Editing a nanobody against a bacterial thioesterase

The target was a thioesterase from unclassified Betaproteobacteria, or possibly one domain of it.

Target sequence: MEATEKKLIWSQKLIVRWSDLDANGHVNNAVFFTYYEQSRIDWLQSIIGQTTPDGYGAVVKKTSCTYLQPVNYPATLDIKLFVGKAGRTSFPTYSEIWTAKSSPEKVAEGDAIMVWVNRETGKPHALPDFLRELLVS

Starting nanobody: QVQLVESGGGLVQVGGSLRLSCVVSGSISGLYAIGWYRQAPGKRREMVADIFANEVKEYAGSVKGRFTISRDNAKKTSYLQMNNVKPEDTGVYYCRLVRGKLYWGQGTQVTVSS

Predicted structure:
Amino acid sequence: MEATEKKLIWSQKLIVRWSDLDANGHVNNAVFFTYYEQSRIDWLQSIIGQTTPDGYGAVVKKTSCTYLQPVNYPATLDIKLFVGKAGRTSFPTYSEIWTAKSSPEKVAEGDAIMVWVNRETGKPHALPDFLRELLVS
Amino acid sequence: QVQLVESGGGLVQVGGSLRLSCVVSGSISGLYAIGWYRQAPGKRREMVADIFANEVKEYAGSVKGRFTISRDNAKKTSYLQMNNVKPEDTGVYYCRLVRGKLYWGQGTQVTVSS
Repeated sequence: MEATEKKLIWSQKLIVRWSDLDANGHVNNAVFFTYYEQSRIDWLQSIIGQTTPDGYGAVVKKTSCTYLQPVNYPATLDIKLFVGKAGRTSFPTYSEIWTAKSSPEKVAEGDAIMVWVNRETGKPHALPDFLRELLVS
Repeated sequence: QVQLVESGGGLVQVGGSLRLSCVVSGSISGLYAIGWYRQAPGKRREMVADIFANEVKEYAGSVKGRFTISRDNAKKTSYLQMNNVKPEDTGVYYCRLVRGKLYWGQGTQVTVSS
């Protein structure tokens, strides 16, 4: 299909824990979502400080993972977080997980639709200008 | 109020080197992301190099291996070391800081002469 315009906004290493594995000896498919979540949280905290219950923040509306290769233990992974074109209250994120070797290979892709919300009411709110400027225009 | 002031721009010969500095002043505490962007005439501003708040560095493909971003947190200064410059590196270089909002400097001109 069409290539999606996206912009790298965050990158970090993650270390696979033994407890991340399933009975087949690979990282459990559900655990991948915790990797994506952690990278989004770390990025958001780095740009807006700590999200608080009495303020605004981003929440996940929809998320998915595409599994390309199994991940074994031990492993260190690189996760890359991209953002796409902003909506009024929402923006897409695209994550990639790669092996942290000299010849990196992509092992998974993770997508999410994020919505900016008022945490007290739970209602969507327009993206703040500074966040909109960080996204794909 | 946070302010960013770039310096170190100027004329540099193809293949030469230049070091840009961005000094951060004003009330900012804690970790922040800081990076360098450039704009050639008639083109959109583009990322050159970033240091994320977790100290991870990213570079545009066109400058990888030639440019190095760094910072000195004690001096609140970011540096862009530009080596082996090419004509396409000509433009106005801006530093950008991210912490709750976006802060931009006024820019410094880099001109690469053949």

The site combined a strand (K7 to Q12), a helix running into a loop (Q45 to G49) and a second helix bearing D129, F130, E133 and L134. Numbering is sequential along each chain and follows no antibody scheme. All structures and effects on binding were computed with a model rather than measured.

At the start, binder F52, N54, V56 and E58 in CDR2 lay along the target strand, and A53 met target S46. In CDR3, V98 and L102 rested on the helices, and G100 formed a backbone hydrogen bond with target I47. Each candidate was built from the current lead and compared with it.

Candidate 1. With F52Y and K101L, predicted affinity fell, so the starting design was kept. Binder F52 had rested on target I9 and W10, while binder K101 only grazed target F130. The candidate could not be placed reliably, leaving its contacts unknown and the two edits unseparated.

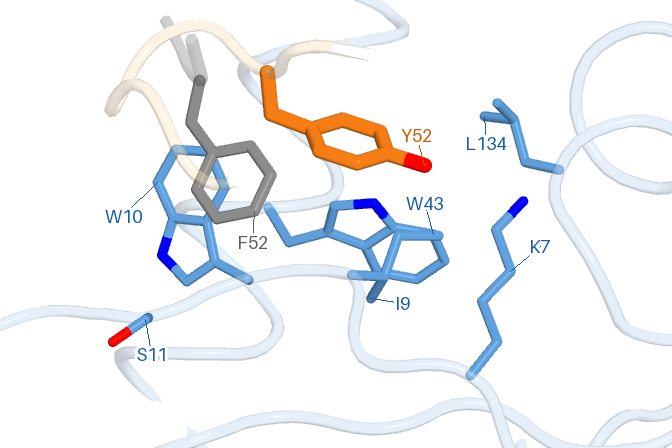
F52Y is shown near target I9 and W10, with the old side chain gray, the new one orange and target residues blue. Throughout, dashed lines are the polar contacts of just the one model drawn; the text goes by what most predictions agree on, which may be fewer bonds.

Candidate 2. Pairing F52Y with R99S left predicted affinity about the same, and neither edit was adopted. Y52 kept target I9 and W10 and added W43, I47 and L134, while S99, like the arginine, only brushed the region around target G49. Binder L31, Y32 and Y37 gained contacts as E58 and V98 lost some, so the changes may have cancelled. Tyrosine could evidently be accommodated, casting some suspicion on K101L in the previous candidate.

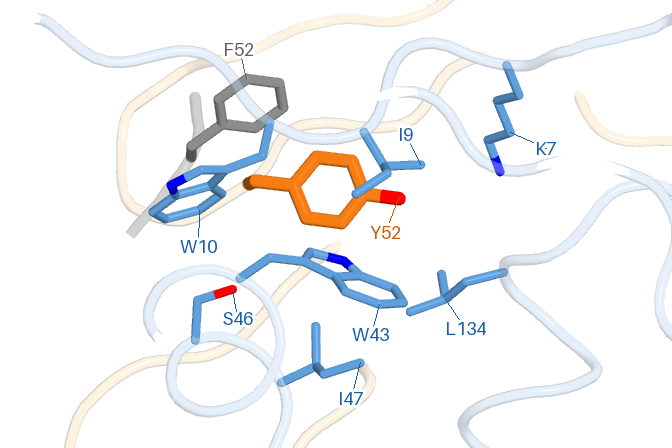
F52Y is shown with target I9, W10, W43, I47 and L134.

Candidate 3. L31G and K101N gave higher predicted affinity, and this design became the current lead. L31 had lacked a steady contact, and G31 only skimmed target S46; position 101 stayed marginally in touch with target F130. Elsewhere, binder D50 gained a salt bridge to target K7, and binder F52 and V56 reached target L134 and L8 respectively, although binder V98 left target I47. The benefit may therefore have been indirect.

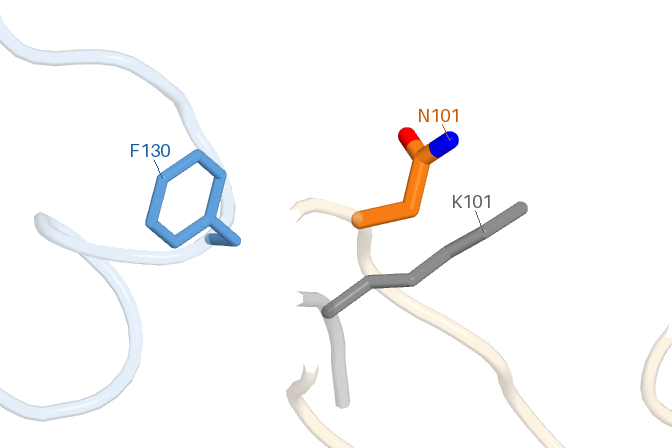
K101N is shown beside target F130.

Candidate 4. After F52I, E58I and R99T, predicted affinity fell sharply, and the edits were discarded. In the current lead, F52 sat among target I9, W10, W43 and L134, E58 lay against target K7, and R99 hydrogen-bonded to the backbone of target Q45. No dependable pose emerged, and any of the edits could have been responsible.

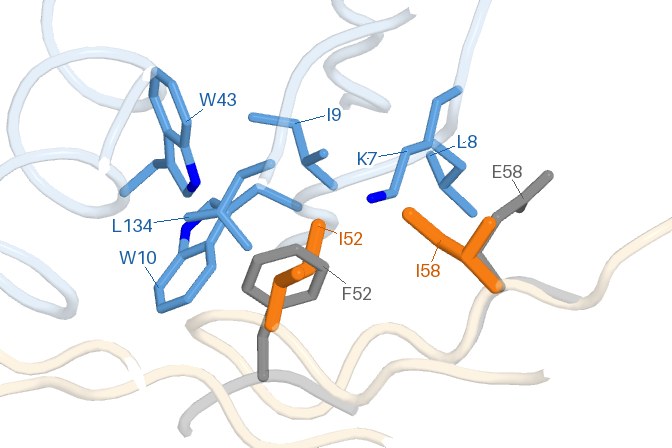
F52I and E58I are overlaid on the earlier pose, near target K7, I9, W10 and L134.

Candidate 5. The single edit L102I raised predicted affinity and was carried forward. Isoleucine met the same target residues as leucine, D129, F130 and E133, while binder R99 gained packing against target G49. Moving the side-chain branch nearer the backbone may have improved the fit to the helix or settled CDR3.

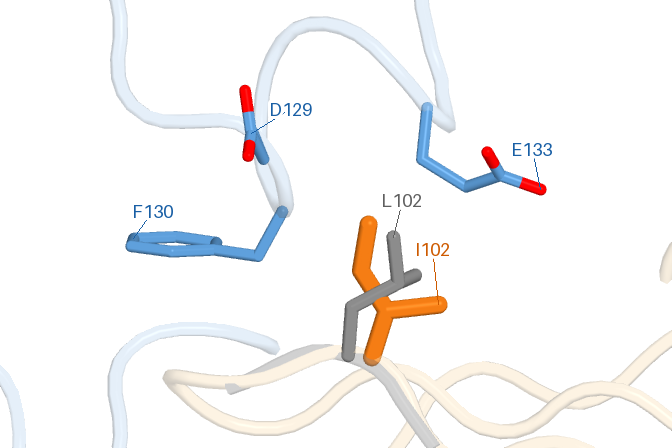
L102I is shown with target D129, F130 and E133.

Candidate 6. With R96Y and G100E, predicted affinity was far lower, and the current lead stood. R96 had formed a salt bridge with target E133, and G100 a backbone hydrogen bond with target I47. The new pose was uncertain, but removing a positive charge and adding a negative one plausibly worked poorly near an acidic helix.

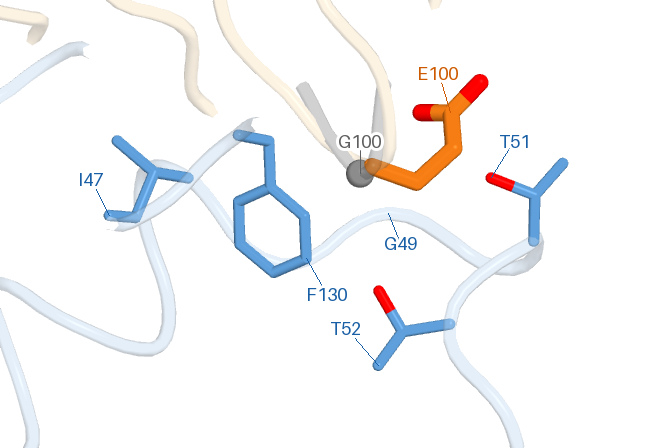
G100E is overlaid on the earlier pose, near target I47, G49 and F130.

Candidate 7. F52L alone made predicted affinity fall steeply and was rejected. The phenylalanine ring had spanned target I9, W10, W43 and L134, whereas the leucine variant had no reliable placement. In this design, the smaller side chain probably could not fill the same hydrophobic space.

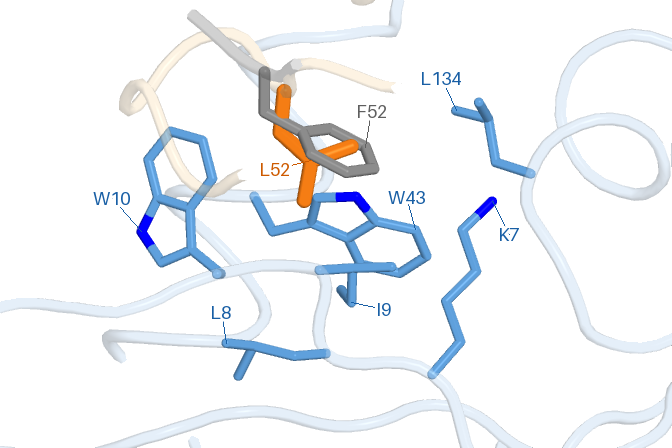
F52L is overlaid on the earlier pose, among target I9, W10, W43 and L134.

Candidate 8. A33F and R99P brought a large fall in predicted affinity, and both were dropped. A33 had touched target L134, while R99 had bonded to the backbone of target Q45 and leaned on G49. Phenylalanine may have been too bulky, and proline cannot donate a hydrogen bond, but there was no trustworthy pose to test either idea.

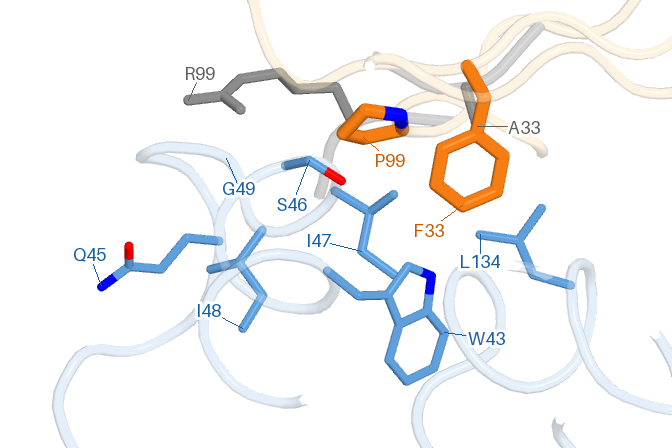
R99P and A33F are overlaid on the earlier pose, with target Q45, I47, G49 and L134.

Candidate 9. For G100Y with N101M, predicted affinity was much lower, so the current lead was unchanged. G100 had held the backbone bond to target I47, and N101 had only grazed target T51 and F130. The new contacts could not be established; a large ring at position 100 may have crowded this close approach.

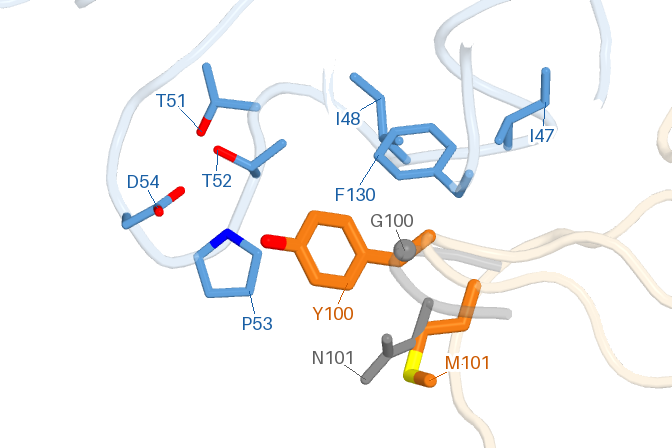
G100Y and N101M are shown near target I47, I48, T51 and F130.

Candidate 10. When F52I was combined with the reversion I102L, predicted affinity fell heavily, and neither was kept. The edits removed the ring lying on target I9, W10, W43 and L134 and undid a favorable change beside target F130. Both may have contributed, though the candidate's position was too uncertain to tell.

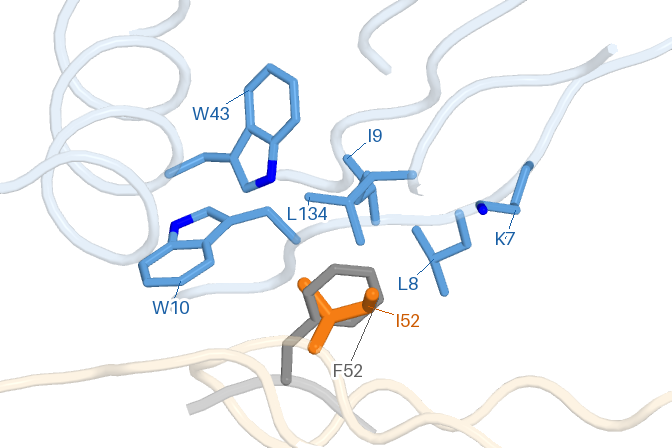
F52I is shown with target I9, W10, W43 and L134.

Candidate 11. With A33P, A53G and V98I, predicted affinity rose, and all three entered the current lead. P33 kept target L134 and added I47, I98 retained valine's contacts with target F130, E133 and L134, and position 53 remained peripheral. The salt bridge to target K7 passed from binder D50 to E58, and binder F52 now touched that lysine too. Binder R99 gained a hydrogen bond to the backbone of target S46, while binder Y32 and Y37 lost their hydrogen bonds. The interface appeared to have resettled, with no single edit clearly responsible.

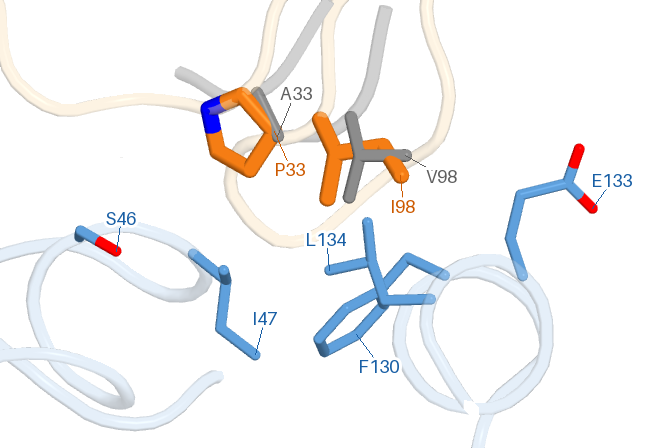
V98I and A33P are shown with target I47, F130, E133 and L134.

Candidate 12. F52L together with G100N gave higher predicted affinity, and both were retained. L52 kept target K7 and I9 but lost L134. N100 preserved the backbone bond to target I47, and also lay against target I48 and hydrogen-bonded to its backbone. Leucine had been costly in candidate 7, but the ring it replaced here no longer rested on target W10 or W43. It may have become easier to replace, or the new N100 contacts may have outweighed its loss.

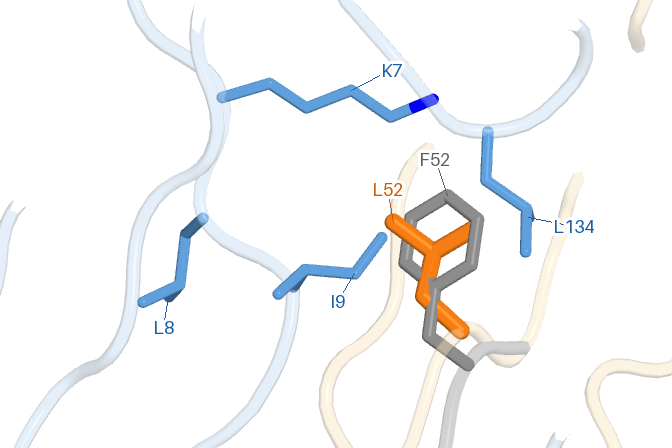
F52L is shown with target K7, L8, I9 and L134.

Candidate 13. Y32F and I102T left predicted affinity far lower and were set aside. Either ring at position 32 only brushed target S46. T102 gained a hydrogen bond to target E133 but lost isoleucine's contact with F130, and binder I98 slipped off target E133. The polar bond probably did not repay the lost packing, although Y32F was not tested alone.

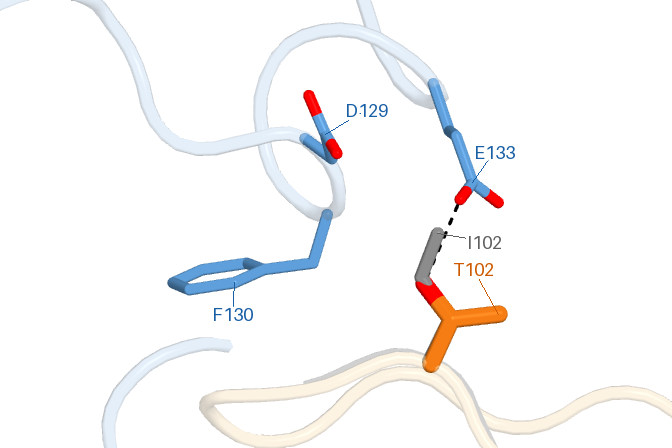
I102T is shown beside target D129, F130 and E133.

Candidate 14. With V56S alone, predicted affinity fell markedly, so valine stayed. V56 had covered target L8, I9, W10 and S11, whereas serine hardly reached them. A small polar side chain apparently could not replace valine's nonpolar bulk against the strand.

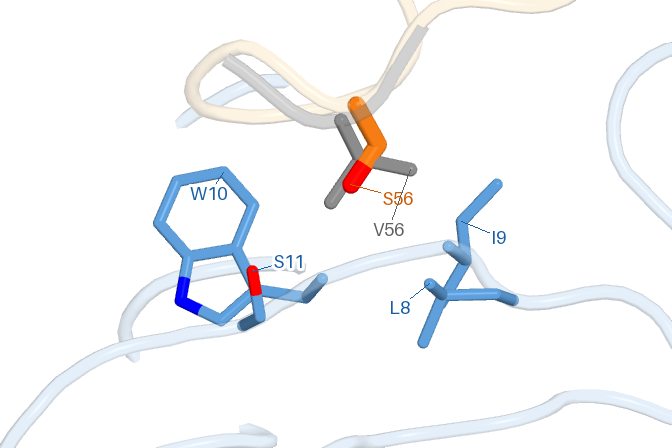
V56S is shown along target L8, I9, W10 and S11.

Candidate 15. R96Y with the reversion I98V produced much lower predicted affinity, and the current lead was kept. Y96 lost the salt bridge to target E133 and found no steady partner, while V98 held target F130 and L134 but not E133. Binder Y37 gained a hydrogen bond to that glutamate, but binder L52 and V56 lost target K7 and S11 respectively. Both candidates carrying R96Y fared badly, suggesting that the salt bridge mattered, though neither isolated it.

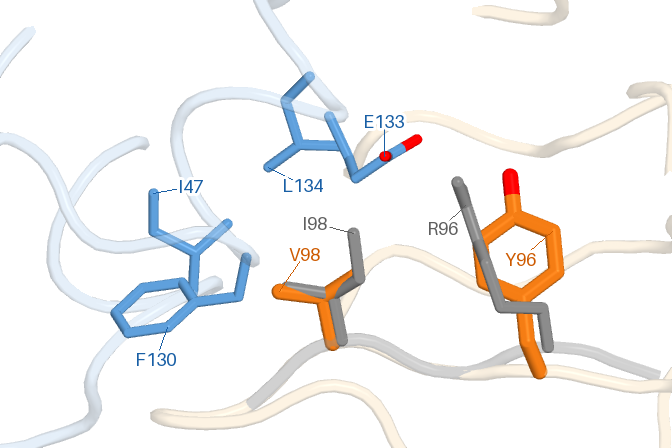
I98V and R96Y are shown with target I47, F130, E133 and L134.

The best design was candidate 12, whose predicted affinity was far higher than at the start and whose interface was modelled with confidence. It carried L31G, A33P, F52L, A53G, V98I, G100N, K101N and L102I.

Final sequence: QVQLVESGGGLVQVGGSLRLSCVVSGSISGGYPIGWYRQAPGKRREMVADILGNEVKEYAGSVKGRFTISRDNAKKTSYLQMNNVKPEDTGVYYCRLIRNNIYWGQGTQVTVSS

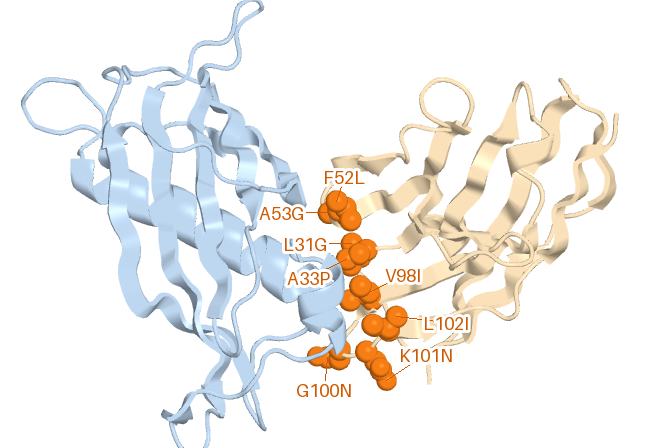
The final complex is shown with the target pale blue, the binder pale orange and side chains that differ from the start as orange spheres.

Against this target, the predictions favored well-fitted hydrophobic side chains flanked by salt bridges. On the strand, they favored valine at binder position 56 and a hydrophobic residue at 52, with leucine accepted only alongside other edits. Binder E58 paired with target K7, and binder N54 bonded to the backbone of target S11. Over target I47, F130, E133 and L134, the preferred combination was a compact proline at 33, isoleucines at 98 and 102, and a positive arginine at 96. Binder R99 and N100 supplied hydrogen bonds to the target backbone from S46 to I48.

The predictions argued most directly against serine at 56. From combined edits, and so less certainly, they also disfavored threonine at 102, isoleucine at 52, tyrosine at 96, phenylalanine at 33, proline at 99, and glutamate or tyrosine at 100.